# Mutational analysis of a minibinder against a thioesterase

The target is a thioesterase with the sequence: MENLYFDYVLRTRYGETDQMGVIYYGNYPQYLELGRVEWLRSLGISYKEMEKEGVMLPVVSLHIDYKKPAFYDELITIRTQLKELPSSKITFDYQIINEKGEVISTANTTLVFVDVNTWRPVRCPQRILAAIQQKMKS

The starting minibinder has the sequence: MKYSEELEKLMSRMSPRLRKRVQFAINIARDMADDAKENDNRKVDKDVIADSIAAEALATFFDIVDDPEDRKLLREFAHALKKDLLERLEQ

Predicted complex (target, then binder):
Amino acid sequence: MENLYFDYVLRTRYGETDQMGVIYYGNYPQYLELGRVEWLRSLGISYKEMEKEGVMLPVVSLHIDYKKPAFYDELITIRTQLKELPSSKITFDYQIINEKGEVISTANTTLVFVDVNTWRPVRCPQRILAAIQQKMKS
Amino acid sequence: MKYSEELEKLMSRMSPRLRKRVQFAINIARDMADDAKENDNRKVDKDVIADSIAAEALATFFDIVDDPEDRKLLREFAHALKKDLLERLEQ
Repeated sequence: MENLYFDYVLRTRYGETDQMGVIYYGNYPQYLELGRVEWLRSLGISYKEMEKEGVMLPVVSLHIDYKKPAFYDELITIRTQLKELPSSKITFDYQIINEKGEVISTANTTLVFVDVNTWRPVRCPQRILAAIQQKMKS
Repeated sequence: MKYSEELEKLMSRMSPRLRKRVQFAINIARDMADDAKENDNRKVDKDVIADSIAAEALATFFDIVDDPEDRKLLREFAHALKKDLLERLEQ
């Protein structure tokens, strides 16, 4: 059984820090977004293609727990994981991991599949659900 | 629901399609701010909370909008949305 997580590595930049050289917590959502975008792309899924098919995936819930600071010019790993099959919602868990292997933050986002014309929730498109299920079987 | 003068001014510069999308984002962002108030997120400054919610509420839109003018408007909108959320958090 393969893990349903994807690790994305990035280097923090000076412009992301506060005056103490610590990464400003308000920049963490950018890291989460990168993590889930790349998670979806690992399954052949992009937001642009979903929009062309009439579906958007806005974020409707965000929780972040800050454990340890991150510093400028560090490599951090954004580990993004899907723990359950999506319905009209898809929920990701995140770990932000520093170079020492320490989990410095955890997070959770919930996104909703919506019809671009009606703005009402729809079920996860079958193509996407099938891609997730196929990954789980291998 | 009332939008701030700053938000209304920015939305008036958007196409009807983009305007409808960001109005949806405002509603979701305000719901997330209300949830943050109820969960007593005292360890983190309200400024950080407002920035975080504004960023995530608009994240998907930044992923699909390619037009440079629209992207500039969305960046300005994110700052205005942060202010709206901060005022809401401080009430």

All structures, and all verdicts on whether a mutation strengthens, weakens or maintains binding, are computed rather than measured.

## A55M

The first candidate, A55M in helix 3 of the binder, ranks about level with the starting design, which remains the baseline. Ala55 only grazes target Pro29, whereas methionine rests against both Pro29 and Gln30. The added contact brings no evident predicted benefit.

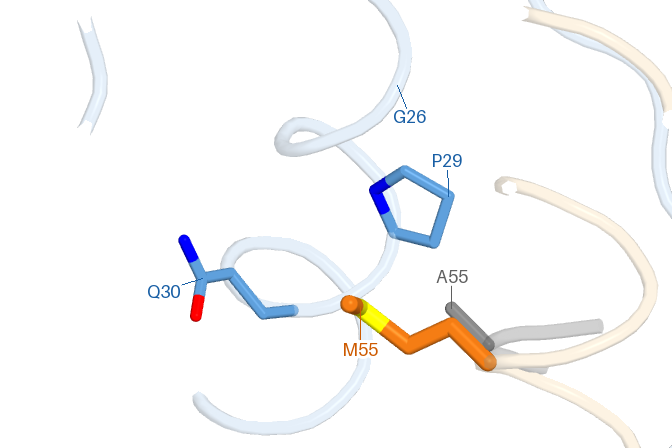
A55M is shown with the old side chain in gray, the new one in orange, and target Gly26, Pro29 and Gln30 in blue. In every panel, a dashed line is a polar contact in that particular model; the description keeps to bonds found in a majority of the models.

## V48S

V48S, also in helix 3, is predicted to diminish binding sharply. Val48 lies against target Tyr24 and Tyr25, and the serine candidate cannot be placed reliably on the target. A small polar side chain is probably a poor substitute for a nonpolar one beside these aromatic rings.

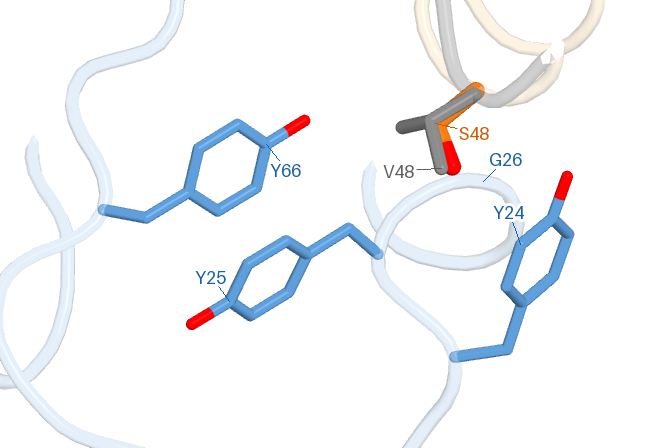
V48S is overlaid on the baseline pose beside target Tyr24, Tyr25, Gly26 and Tyr66.

## F24D

With F24D in helix 2, the design scores far below the baseline. Phe24 packs against target Pro58 and Trp119, while aspartate yields no dependable model of the complex. The likely cost is trading a broad hydrophobic ring for a charge that resists burial.

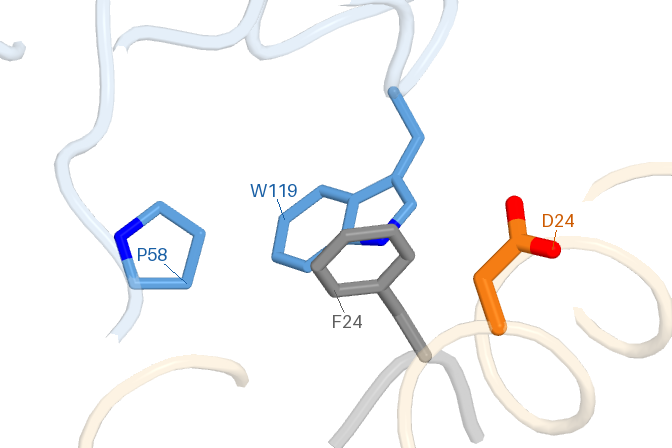
F24D appears with target Pro58 and Trp119.

## M32A

The helix 2 mutation M32A makes a much poorer predicted binder. Met32 reaches Val60 and Ser61 on a target strand, and with alanine the binding mode becomes uncertain. A methyl group is presumably too short to span that gap.

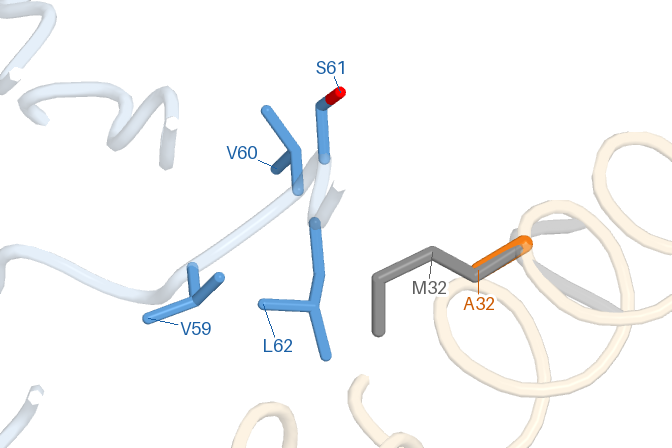
M32A is superimposed on the baseline pose near target Val59, Val60, Ser61 and Leu62.

## E56M

E56M, in helix 3, is expected to hurt greatly. Binder Glu56 forms a salt bridge with target Arg36 while fitting against Pro29, Val59 and Leu62. Methionine could supply similar packing but no charge, so the lack of a reliable complex suggests that the salt bridge matters.

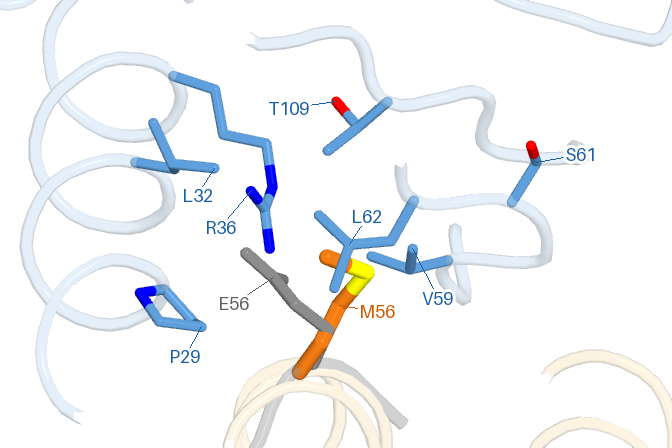
E56M is laid onto the baseline pose among target residues including Pro29, Arg36, Val59 and Leu62.

## K20G

The K20G candidate ranks far lower than the baseline. Lys20, in helix 2, only brushes target Asn117 and Trp119, yet glycine leaves the binder without a convincing placement. Such light contacts do not explain the loss, although glycine may destabilize the helix.

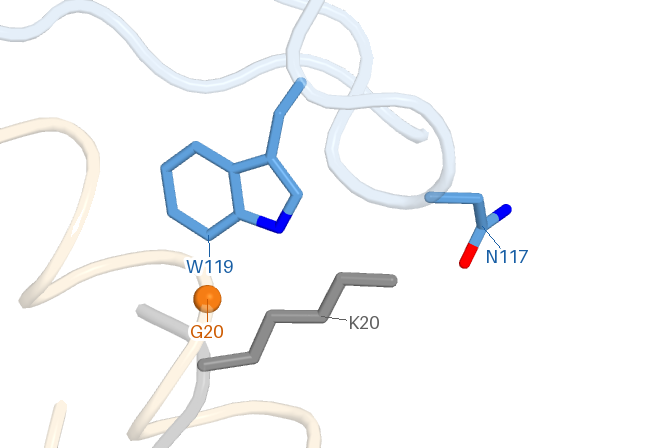
K20G is shown beside target Asn117 and Trp119.

## K20L

K20L also scores far below the baseline. Lysine's marginal contacts with target Asn117 and Trp119 again give way to an uncertain complex. Because leucine suits helices, flexibility cannot account for both results, and lysine's charge or polarity may be what counts.

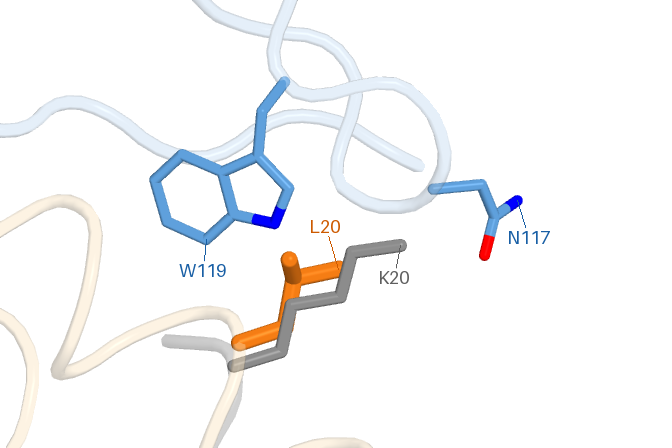
K20L is drawn with target Asn117 and Trp119.

## E56Q

A large drop in binding is predicted for E56Q. Glutamine nearly matches the shape of binder Glu56 but cannot form its salt bridge with target Arg36, and no trustworthy pose emerges. This close comparison points to the negative charge as the important feature.

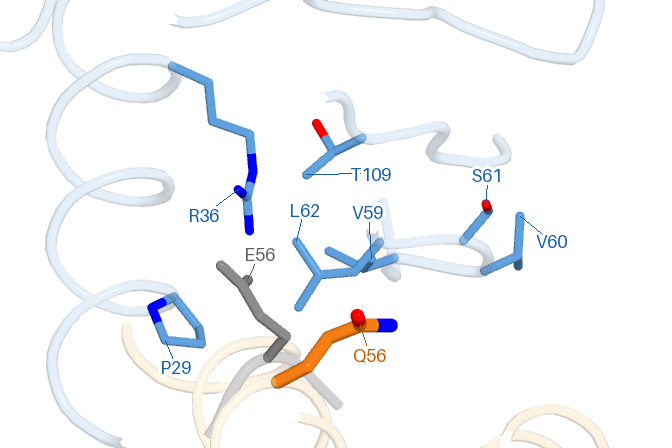
E56Q is shown among target residues including Pro29, Arg36, Val59 and Leu62.

## D63L

D63L, in helix 3, is predicted to boost binding greatly and becomes the new baseline. Asp63 touches target Tyr47 but sits close to the like charge of target Glu33. Leucine keeps the Tyr47 contact and packs against Glu33 and Val37, probably both relieving repulsion and covering nonpolar surface.

The gain comes despite losses elsewhere. Binder Arg21 leaves target Met56, binder Ile64 leaves target Lys48, and binder Asp47 loses its hydrogen bond to target Tyr24.

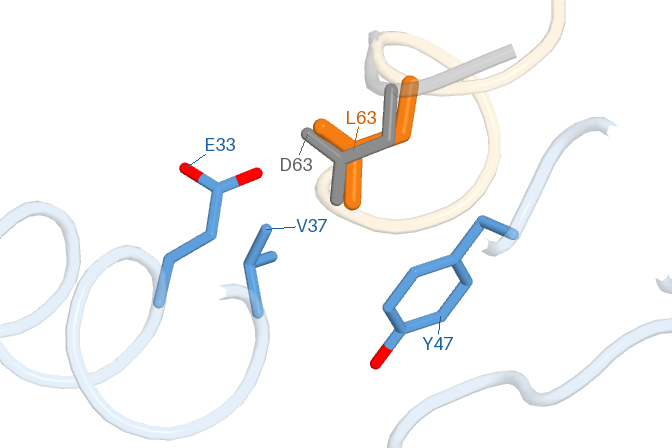
D63L appears with target Glu33, Val37 and Tyr47.

## E56F

Added to the D63L baseline, E56F ranks far lower. Phenylalanine cannot pair with target Arg36 as glutamate does, and its ring may crowd target Pro29, Val59 and Leu62. The model is too uncertain to define new contacts.

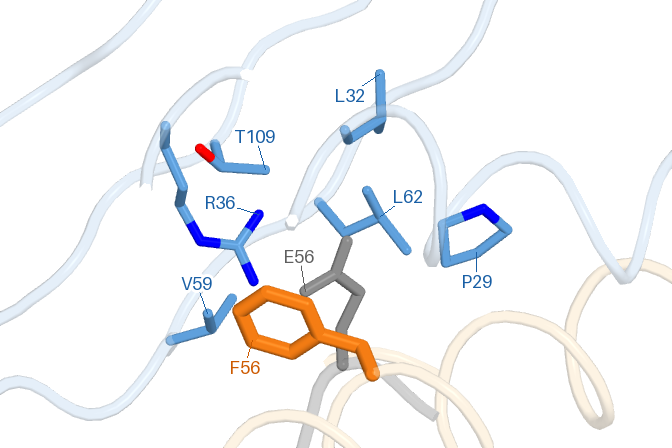
E56F is overlaid on the baseline pose near target residues including Pro29, Leu32, Arg36 and Leu62.

## E56W

E56W likewise gives a much poorer predicted binder. The salt bridge to target Arg36 is removed, and no credible arrangement replaces it. Aliphatic, polar and aromatic substitutes have all fared badly here, making lost charge the simplest shared explanation.

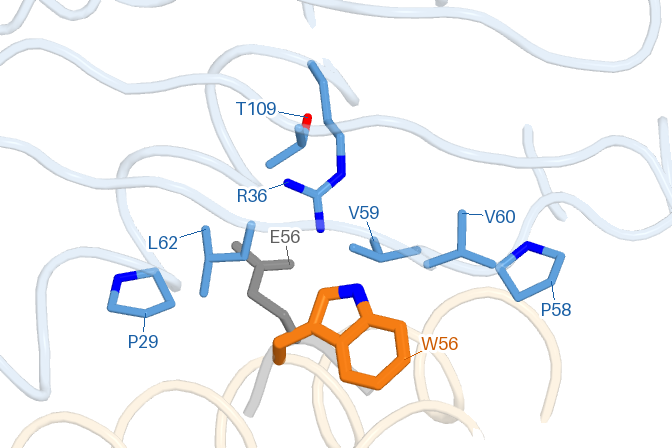
E56W is superimposed on the baseline pose among target residues including Pro29, Arg36, Val59 and Leu62.

## D47A

D47A, early in helix 3, is expected to hurt. In this baseline binder Asp47 only skims target Tyr24, as does alanine, and binder Arg21 regains contact with target Met56 in the candidate. These contacts leave the decline unexplained.

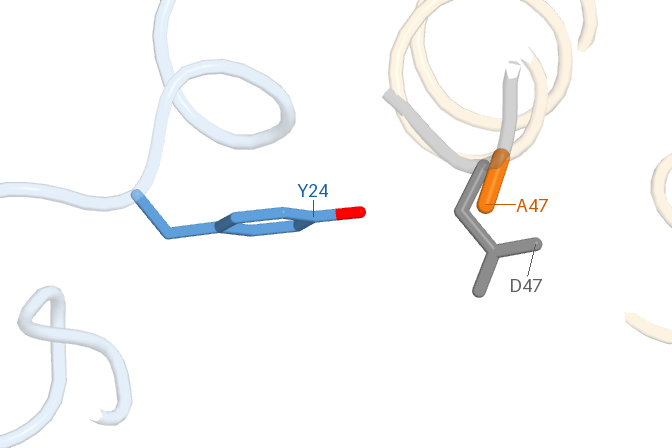
D47A is shown next to target Tyr24.

## I64V

I64V, late in helix 3, scores above the baseline, so D63L+I64V is carried forward. Ile64 contacts target Tyr47, Glu51 and Met56, while the smaller valine keeps Tyr47 and Glu51 but no longer packs against Met56. Valine may let the helix settle more comfortably, though the contacts alone do not establish why it is favored.

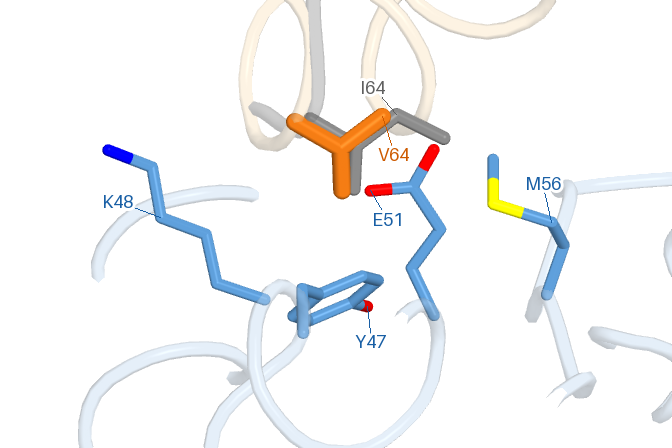
I64V is drawn with target Tyr47, Lys48, Glu51 and Met56.

## D45A

The loop mutation D45A is predicted to diminish binding severely. Binder Asp45 has no persistent contact with the target, yet the alanine candidate cannot be positioned with confidence. Aspartates just ahead of a helix often stabilize its first turn, so an indirect role in supporting helix 3 is possible.

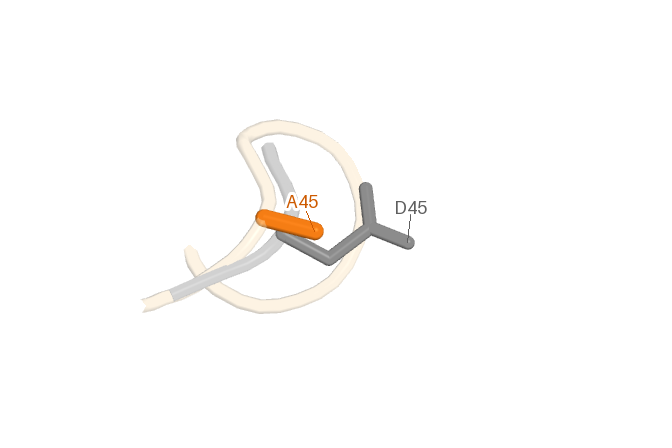
D45A is shown with no target residue near enough to draw.

## K20G in the D63L+I64V background

On the current baseline, K20G ranks lower, though less drastically than it did on the starting design. Lysine's glancing contact with target Trp119 disappears, while binder Asp47 recovers its hydrogen bond to target Tyr24. The repeated loss suggests that Lys20 contributes something beyond direct contact.

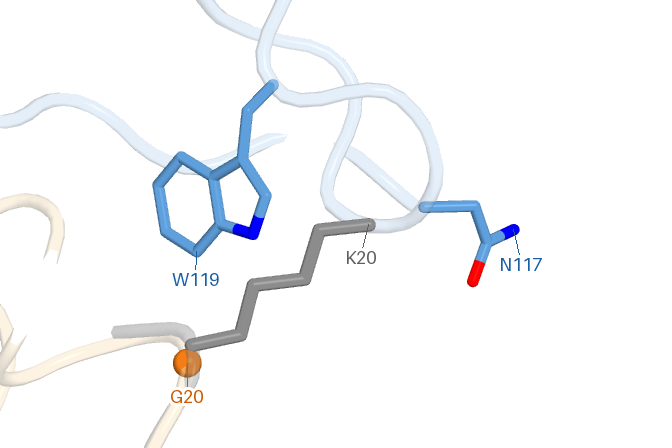
K20G appears alongside target Asn117 and Trp119.

## I28A

Predicted binding is essentially unchanged by I28A in helix 2, and the baseline stays. Alanine still meets target Val60, as isoleucine does. Binder Phe24 gains contacts with target Val60 and Val114, and binder Val44 with target Tyr25, which may compensate for the smaller side chain.

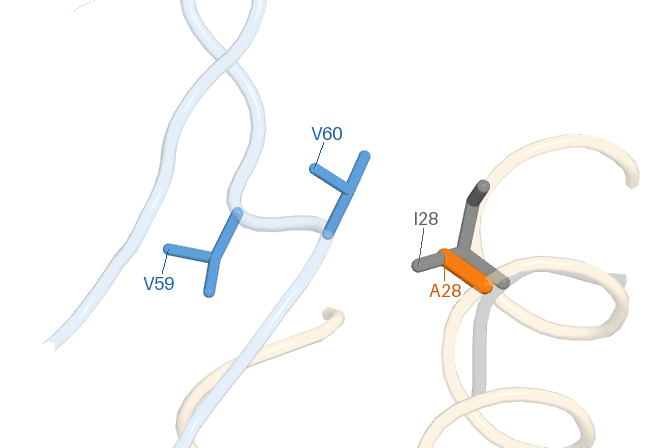
I28A is shown with target Val59 and Val60.

## M11L

M11L, in helix 1, produces a poorer predicted binder. Neither side chain engages the target consistently, and a new contact between binder Ala59 and target Glu33 offers no clear explanation. The cause may lie in the binder's own packing.

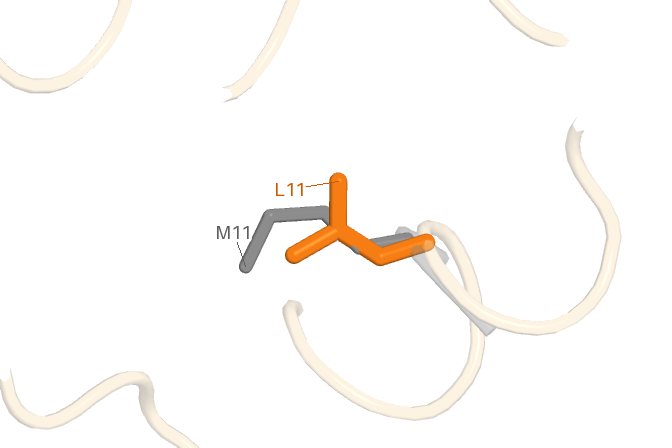
M11L is shown with no target residue within drawing range.

## R17K

R17K, in helix 2, scores on a par with the baseline and is not adopted. Arginine and lysine each form a salt bridge with target Glu51, suggesting that either positive side chain serves.

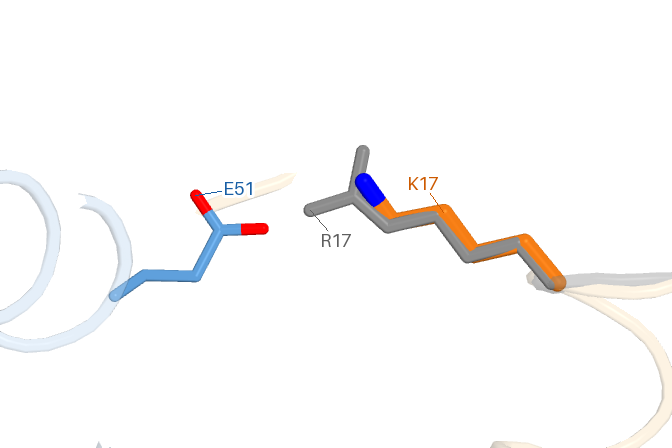
R17K is drawn beside target Glu51.

## D63L+I64V and the preferences of the target

The best design overall is D63L+I64V, which ranks far higher than the starting design and has a confidently predicted interface.

Its sequence is: MKYSEELEKLMSRMSPRLRKRVQFAINIARDMADDAKENDNRKVDKDVIADSIAAEALATFFLVVDDPEDRKLLREFAHALKKDLLERLEQ

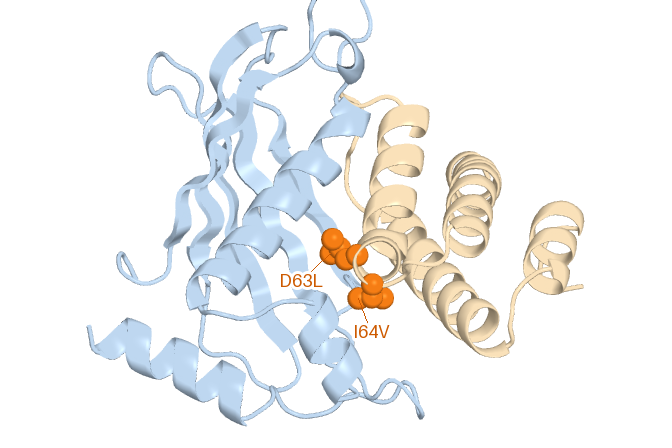
The final complex is shown with the target in pale blue, the binder in pale orange, and the side chains introduced by D63L+I64V as orange spheres.

The predictions favor a binder that uses helices 2 and 3 to combine hydrophobic packing with a well-placed negative charge. That charge is binder Glu56, paired with target Arg36. Around it, the favored side chains are an aromatic ring at binder position 24 against target Pro58 and Trp119, a long nonpolar chain at 32 against target Val60 and Ser61, and a compact hydrophobe at 48 against target Tyr24 and Tyr25. Near target Glu33, Val37 and Tyr47, leucine is strongly preferred to aspartate at binder position 63, and valine is preferred to isoleucine at 64.

The modelled interface also includes hydrogen bonds from binder Asp51 to target Tyr24 and from binder Thr60 to the backbone of target Leu57. Binder Arg17 and Arg21 form salt bridges with target Glu51, and binder Asp66 with target Lys48. Of these binder positions only 17 is varied, and it accepts lysine. Alanine at 28 and methionine at 55 are similarly tolerated.

The predictions argue against neutralizing binder Glu56, placing an acid beside target Glu33, or exchanging the hydrophobic residues at 24, 32 and 48 for small or polar ones. They also favor keeping binder Met11, Lys20, Asp45 and Asp47, since a residue with little or no target contact can still matter to predicted binding.